# Side-chain swaps in a minibinder against 6-carboxy-5,6,7,8-tetrahydropterin synthase

Target, 6-carboxy-5,6,7,8-tetrahydropterin synthase from Bacteroidota: MGHIIYKEFYGCFGHRVWNQNLEEAFADTTSCTCRHLHGHNFKVVVYLESGKLVNGMVTDFKHLKAFSNWLDRVMDHKTLMDISDPMLPALLPHAKVEDSILELKDAPYSIPDGGAHLTEIEMELYGGIVLVNFVPTAENISKWLFDVVNKHLPKGVRCTKLEFWETSKAGAIYFE

Starting binder, 76 residues: SDDYEGLSLEELQARVRRAMAELRELAKSSPLAAINYDFAERNLAAGNVNNIDFVRRQAKRLRRIVKYFRYEAARQ

Structure prediction before any mutation:
């Protein structure tokens, strides 16, 4: 017997599921609009639990402030794009595929010597795109955000379940 | 799942070279494949090809890119 608390977070993002038509199960759906670059108003629900209450609480909701700030800075009003997406080089020819690509915190300053200088408007485009190493499906995003939230929680506080709703009616849940 | 986790650096580098050769062939008949080949070549030249994590990521990425262009070529 235990208690679970939750908090909801909201934002918007863009994405596409570029490889839908490569799976045998979906081979007959050649006109899937999920391959378009498109956007959603999303909801994230973070579930926290502990073995015992402290002052009548599982934890203080303020412990989610770091995650809330990360979500606002990194994902909100951003487009997620898979580094394996075949359209990436056409859209972002100067992007780098490196270990820290999951958070495109700054415009890609490591433009190769002899490469193009990015204008301010190009820098704005790059700053609005977050490169990830997975197809940005609701399922993969839920796992990603589960990992991110747990990185931003203090020691002894743990998220055990995260819901990612890409619409008011559809989403994915990751839990451990 | 992730058969790349057990591979040595040499095996991963060989996978990258094979994928790049295959992508180069696909680029002969696909302008988008050619853009992808040039992009991959630049990223490989700029990256640490002796870092196993970097090479593994490139190998995985290139496998998926080649799979895509092979699928597109087969549809035509």
């Amino acid at each position: 017997m235990g208690h679970i608390i939750y908090k909801e977070f909201y934002g918007c993002f863009g994405h596409r599921v570029w490889n839908q038509n490569l799976e045998e199960a979906f081979a007959d759906t050649t006109s899937c609009t999920c391959r378009h670059l498109h956007g959603h108003n999303f909801k994230v629900v973070v579930y926290l639990e502990s073995g015992k209450l402290v002052n009548g609480m599982v934890t203080d909701f303020k412990h989610l402030k770091a995650f809330s700030n990360w979500l606002d800075r990194v994902m909100d009003h951003k487009t997620l794009m898979d580094i394996s997406d075949p359209m990436l080089p056409a859209l972002l020819p100067h992007a780098k595929v490196e270990d820290s690509i999951l958070e495109l915190k700054d415009a890609p300053y490591s433009i190769p010597d002899g490469g193009a200088h990015l204008t301010e408007i190009e820098m704005e485009l790059y700053g609005g795109i977050v490169l990830v190493n997975f197809v940005p499906t609701a399922e993969n995003i839920s796992k990603w955000l589960f990992d991110v939230v747990n990185k931003h929680l203090p020691k002894g506080v743990r998220c055990t379940k995260l819901e990612f709703w890409e619409t008011s009616k559809a989403g994915a849940i990751y839990f451990e | 799942s992730d058969d790349y986790e057990g591979l040595s650096l040499e095996e991963l580098q060989a996978r990258v070279r094979r994928a790049m050769a295959e992508l180069r062939e696909l680029a002969k008949s696909s302008p988008l494949a050619a853009i992808n080949y040039d992009f991959a070549e630049r990223n490989l030249a700029a990256g640490n090809v002796n870092n196993i994590d970097f090479v593994r990521r490139q190998a995985k990425r290139l496998r998926r890119i080649v799979k895509y262009f092979r699928y597109e070529a087969a549809r035509q």

The site centres on the target's stretch from Ile83 to Asp99, which presents prolines, other nonpolar side chains and accessible backbone. Beside it lies a patch formed by Trp18, Asn21 and Leu22. The binder meets this surface with helices 2 and 3.

All structures and binding effects described here are predictions, not measurements. Each candidate carries two swaps and is compared with the baseline, the best design up to that point.

## The proline-rich centre and its flanks

The first candidate combines L32F and F69Y. Binder Leu32 rests against target Met87, and binder Phe69 against target Pro86. When both swaps go into the binder, predicted affinity falls sharply, and no reliable bound arrangement emerges. Extra bulk or a hydroxyl may fit poorly against this nonpolar ridge, but either swap could be responsible.

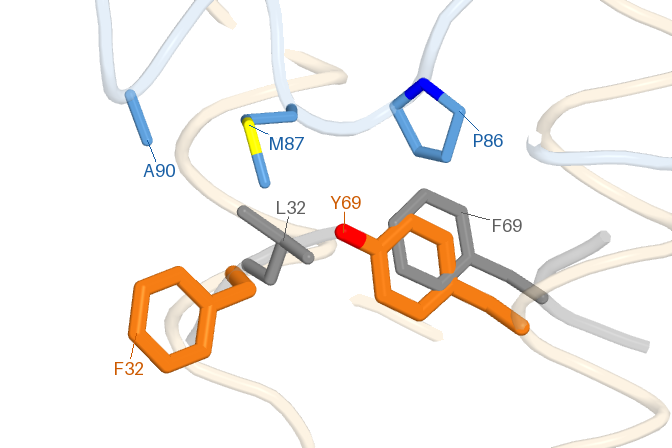
L32F and F69Y near target Pro86, Met87 and Ala90, with old side chains in gray, new ones in orange and target residues in blue. The close-ups each come from a single predicted structure, whose polar contacts are dashed; the discussion ignores those that don't recur across predictions.

Next come N43F and D53A. Binder Asn43 touches target Val97 and hydrogen-bonds to its backbone, while binder Asp53 only grazes target Asp99. The predicted effect on binding is negative. Phe43 reaches target Val97 and Leu102 but cannot form the hydrogen bond, and Ala53 makes no lasting contact. The binder shifts, gaining contacts with target Asp99 and Glu103, including a salt bridge to the latter, while loosening at Ser84 and Pro86. The gains apparently fail to offset the losses.

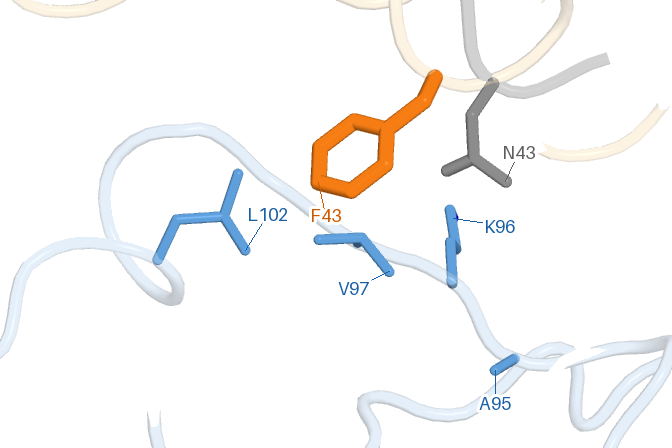
N43F beside target Ala95, Lys96, Val97 and Leu102.

I35F and Y68T alter binder Ile35, which lies against target Pro89, and binder Tyr68, which spans target Trp18, Leu22 and Pro86. With these swaps, predicted binding goes down steeply, and the binder's placement becomes uncertain. Threonine is probably too short to cover what the tyrosine ring covers, and phenylalanine may also crowd Pro89.

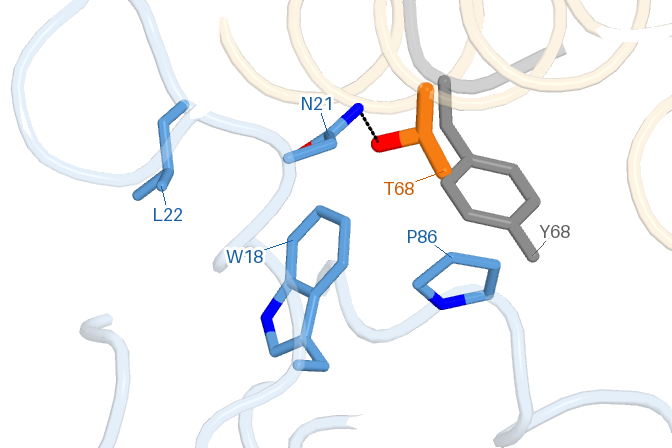
Y68T among target Trp18, Asn21, Leu22 and Pro86.

The following candidate carries N36S and R64M. Binder Asn36 hydrogen-bonds to the backbone of target Pro86 and touches both it and Pro89. Binder Arg64 contacts target Trp18, hydrogen-bonds to Ser84 and forms a salt bridge with Asp82. Once both are replaced, predicted affinity drops heavily, with no dependable model of the complex. Serine may not reach the backbone and methionine cannot form a salt bridge, although the share of each is unknown.

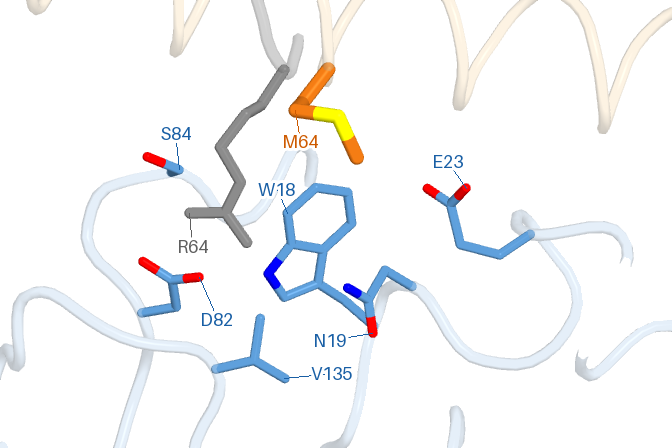
R64M near target Trp18, Asp82 and Ser84.

## Helix 3 beside Ile83 and Val97

F54Y and R57F change neighbours on helix 3. Binder Phe54 only brushes target Val97 and Asp99, while binder Arg57 touches target Ile83 and forms a salt bridge with Asp99. The computed effect on binding is positive. Tyr54 meets target Glu98, and Phe57 settles among target Ile83, Val97, Glu98 and Asn133. Covering nonpolar surface with a ring plausibly outweighs the lost salt bridge, though Tyr54 may contribute too. Both swaps enter the baseline.

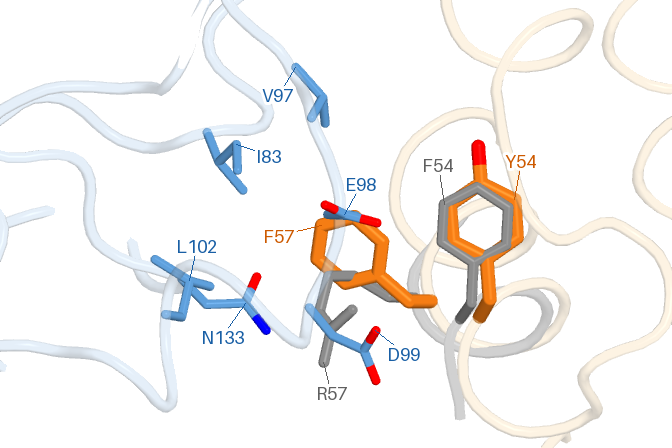
R57F and F54Y with target Ile83, Val97, Glu98, Asp99, Leu102 and Asn133.

F57N then replaces the newly seated ring, and F69W replaces the binder's ring against target Pro86. If both swaps are made, predicted binding goes down markedly. Asn57 trades the ring's contacts for a hydrogen bond to target Asp99, Trp69 scarcely reaches Pro86, and binder Tyr54 loses target Glu98. A polar bond seems poor compensation for weaker packing in two places.

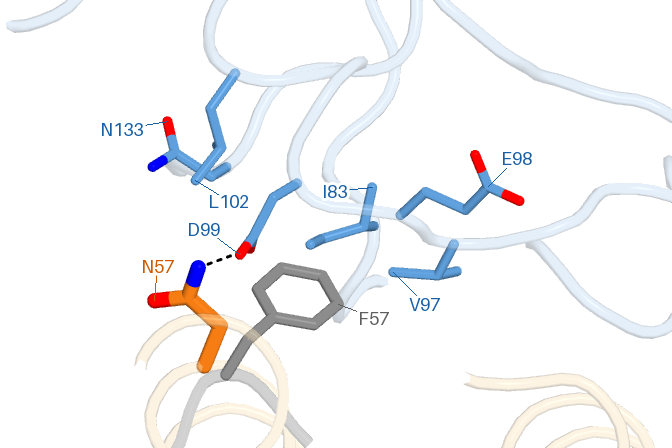
F57N near target Ile83, Val97, Asp99 and Asn133.

Q58D and R61Q address two backbone contacts. Binder Gln58 hydrogen-bonds to the main chain of target Val97. Binder Arg61 does the same at target Ile83, and also touches Ser84 and Val97. With this pair in the binder, modelled affinity falls sharply and no trustworthy binding mode remains. Both replacements are shorter and may miss their partners, and Asp58 would bring negative charge near target Asp99.

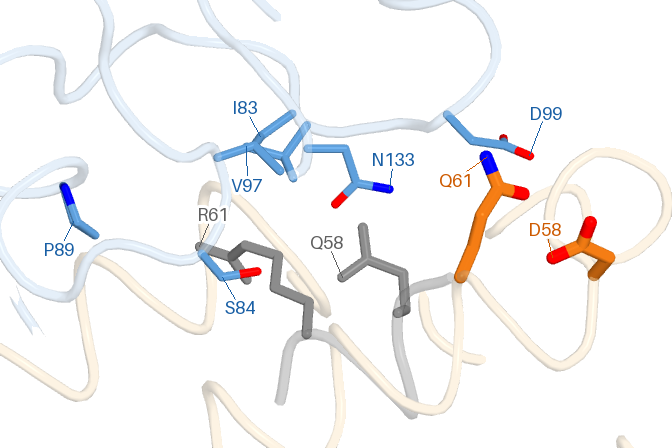
R61Q and Q58D, laid onto the baseline's pose, near target Ile83, Ser84, Val97 and Asp99.

## The Val97 and Leu22 sides of the site

N43D and Y71F act at opposite sides of the interface. Binder Asn43 bonds to the backbone of target Val97, while binder Tyr71 bonds to that of target Asn21 and lies against Asn21 and Leu22. The expected effect on binding is negative. Asp43 keeps the asparagine's contacts, whereas Phe71 keeps the packing but loses the hydrogen bond. That loss may matter, as may the cost of placing a charge beside Val97.

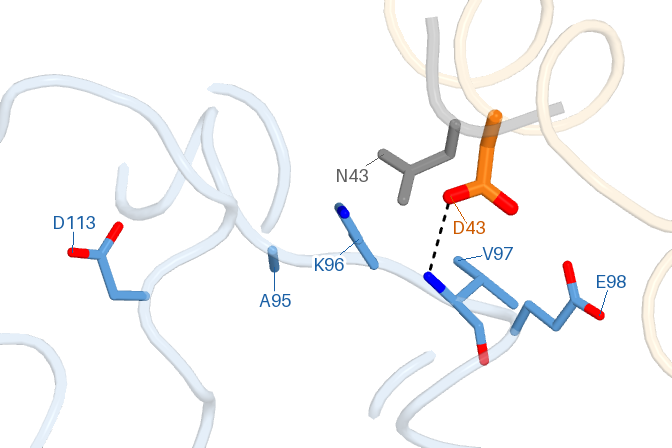
N43D near target Ala95, Lys96, Val97, Glu98 and Asp113.

F57Y adds a hydroxyl to the binder's ring beside target Ile83 and Val97. Its partner, R64K, replaces the arginine that engages target Trp18, Asp82 and Ser84. With both made, predicted binding goes down. Tyr57 gives up target Glu98 and reaches Ile101 and Leu102, Lys64 only skims Trp18 and Ser84, and binder Phe39 loses target Val97. The hydroxyl may be awkward among nonpolar neighbours, but the arginine's polar bonds also disappear, so the cause is unresolved.

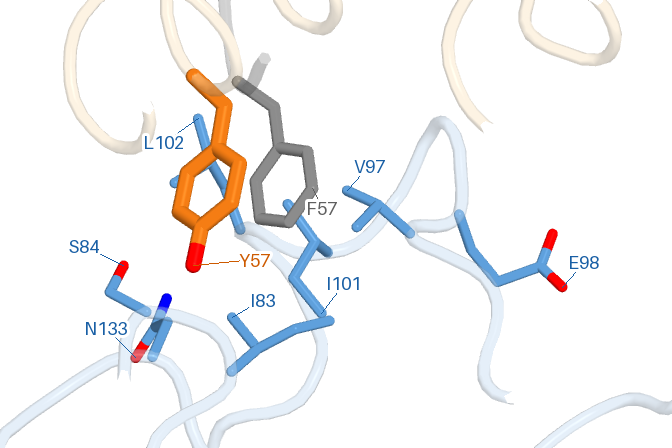
F57Y among target Ile83, Val97, Ile101, Leu102 and Asn133.

Another candidate pairs F57Y with Y54N, changing the ring near target Ile83 and the tyrosine against target Glu98. When these swaps go in, predicted affinity falls by a wide margin. Asn54 touches target Asp99 instead, and Tyr57 contacts Ile83, Val97 and Leu102 but not Glu98 or Asn133. The steeper decline than in the previous candidate suggests that a large side chain at binder position 54 is useful, though the two candidates also differ at position 64.

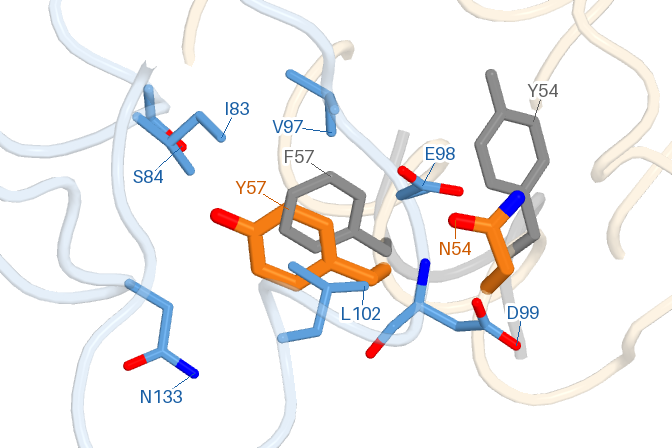
F57Y and Y54N near target Ile83, Val97, Glu98, Asp99 and Leu102.

L32I and F39D both sit on helix 2. Binder Leu32 now makes only glancing contact with target Pro86 and Ala90, while binder Phe39 covers target Pro89, Pro93, Ala95 and Val97. The predicted effect is strongly negative, and the complex cannot be modelled with confidence. Aspartate is the likelier cause, since it puts a small charged group on a broad nonpolar patch, but it is not tested alone.

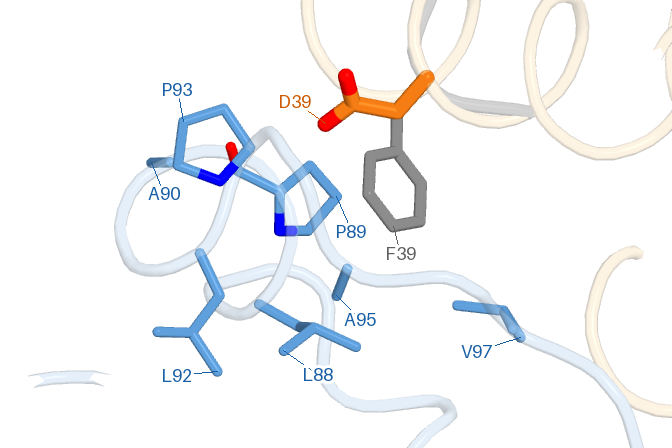
F39D, laid onto the baseline's pose, near target Pro89, Pro93, Ala95 and Val97.

N36I and N43H replace the binder asparagines that bond to the backbone of target Pro86 and Val97, respectively. If both are swapped, computed binding goes down steeply and the binder finds no well-defined position. Isoleucine's side chain cannot hydrogen-bond, and histidine offers its polar atoms in a different geometry, so both attachments may be lost.

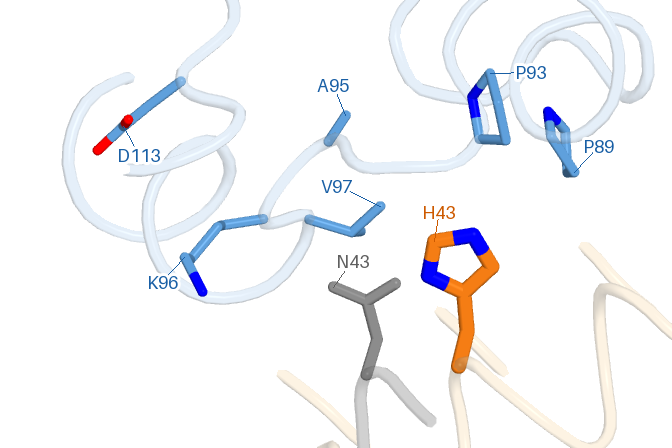
N43H near target Pro93, Ala95, Lys96 and Val97.

R64K returns with Y71N. In the baseline, binder Arg64 engages target Trp18, Asp82 and Ser84, and binder Tyr71 lies against target Asn21 and Leu22 while bonding to the Asn21 backbone. With this pair in the binder, predicted affinity rises. Lys64 moves to target Leu22, and Asn71 preserves the backbone bond. Binder Lys67 gains a hydrogen bond to the Leu22 backbone and binder Phe57 reaches target Leu102, although Tyr54 loses Glu98. The smaller side chains may let helix 3 seat better. Since R64K also appears in a weaker candidate, the gain belongs to the combination, which is carried into the baseline.

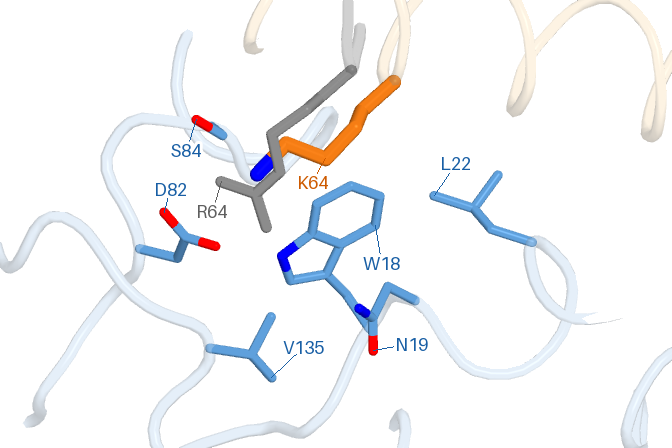
R64K near target Trp18, Leu22, Asp82 and Ser84.

## Contacts from Ile83 to Val97

F39L and F57M replace two binder rings. Phe39 covers target Pro89, Ala95 and Val97, and Phe57 contacts target Ile83, Val97, Leu102 and Asn133. The modelled effect on binding is strongly negative, leaving no credible docked structure. Both replacements are nonpolar, which suggests that ring size or shape matters at one or both positions.

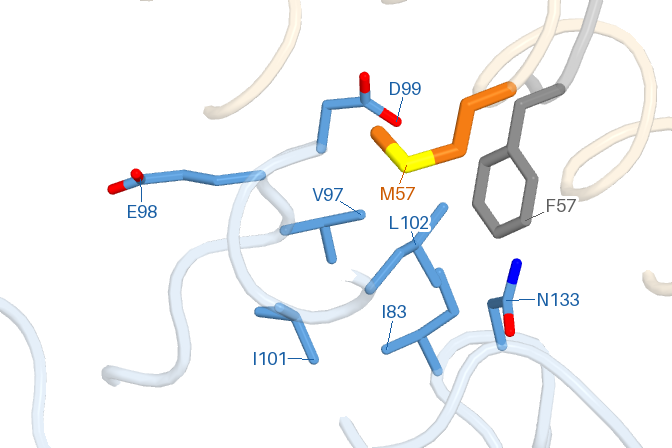
F57M among target Ile83, Val97, Leu102 and Asn133.

R61L and R75H remove two binder arginines. Arg61 bonds to the backbone of target Ile83 and touches Ser84, and Arg75 rests against target Thr30. If both swaps are made, predicted binding goes down. Leu61 retains Ser84 without the hydrogen bond, and His75 has no stable partner. Binder Tyr54 regains target Glu98 and binder Asn71 touches target Leu22, but Phe57 loses Leu102 and Lys67 releases Leu22. The loss of both backbone bonds may explain the decline.

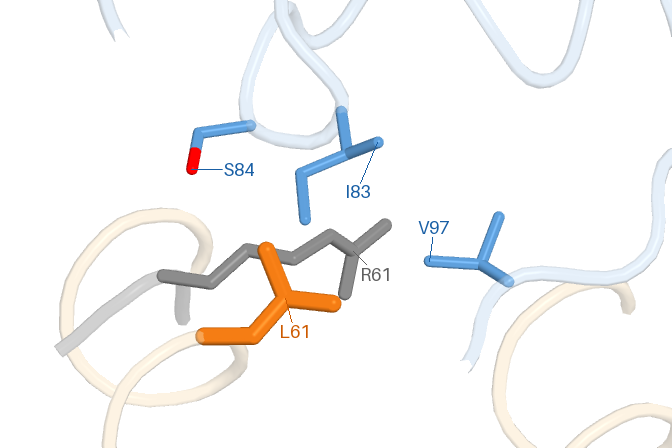
R61L beside target Ile83, Ser84 and Val97.

F39L is also paired with R42M. Binder Phe39 lies over target Pro89, Ala95 and Val97, and binder Arg42 hydrogen-bonds to the backbone of target Pro93. When both go into the binder, expected affinity falls sharply, and the bound arrangement is unresolved. Methionine cannot replace the arginine's bond, and the repeated decline with Leu39 points to a need for the ring without isolating it.

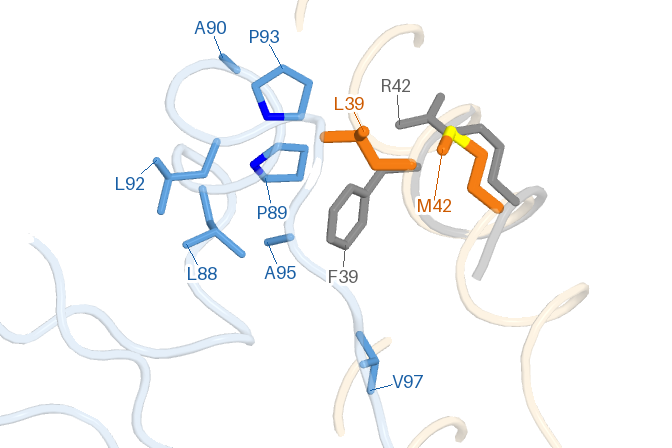
F39L and R42M, laid onto the baseline's pose, near target Pro89, Pro93, Ala95 and Val97.

## What the site asks of a binder

The best design carries F54Y, R57F, R64K and Y71N. It is predicted to bind far better than the starting binder, and its interface is modelled with confidence.

Final binder: SDDYEGLSLEELQARVRRAMAELRELAKSSPLAAINYDFAERNLAAGNVNNIDYVRFQAKRLRKIVKYFRNEAARQ

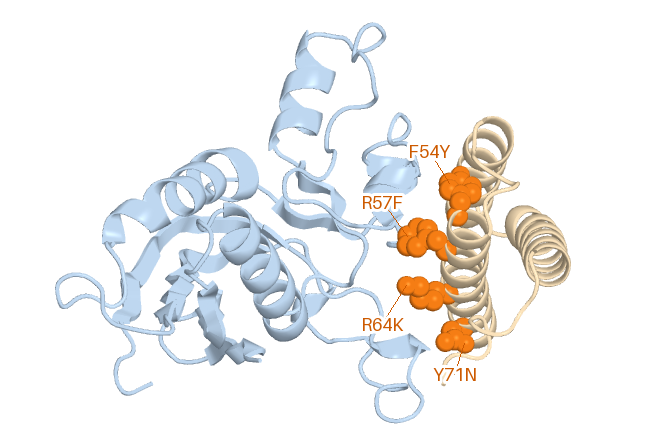
The whole final complex, with the target in pale blue, the binder in pale orange and side chains that differ from the start as orange spheres.

Because every swap has a partner, preferences at single positions remain inferences. The predictions favor aromatic rings over the target's nonpolar surface: binder Phe39 on Pro89, Ala95 and Val97, Phe57 between Ile83, Val97 and Leu102, Tyr68 across Trp18 and Pro86, and Phe69 on Pro86. Binder Tyr54 adds contact with target Val97 and Leu102, and the aliphatic Ile35 covers target Pro89 and Ala90.

They also favor polar side chains that reach the target's backbone. Binder Asn36 bonds to Pro86, Arg42 to Pro93, Asn43 and Tyr54 to Val97, Arg61 to Ile83, Lys67 to Leu22, and Asn71 to Asn21. The starting salt bridges to target Asp82 and Asp99 appear dispensable when other contacts replace them, and Lys64 is favored in combination with Asn71.

The predictions argue against replacing the rings at binder positions 39, 54, 57 and 68 with non-aromatic side chains, enlarging those at 57 and 69, putting aspartate at 39, 43 or 58, or giving up backbone hydrogen bonds for nonpolar contact alone.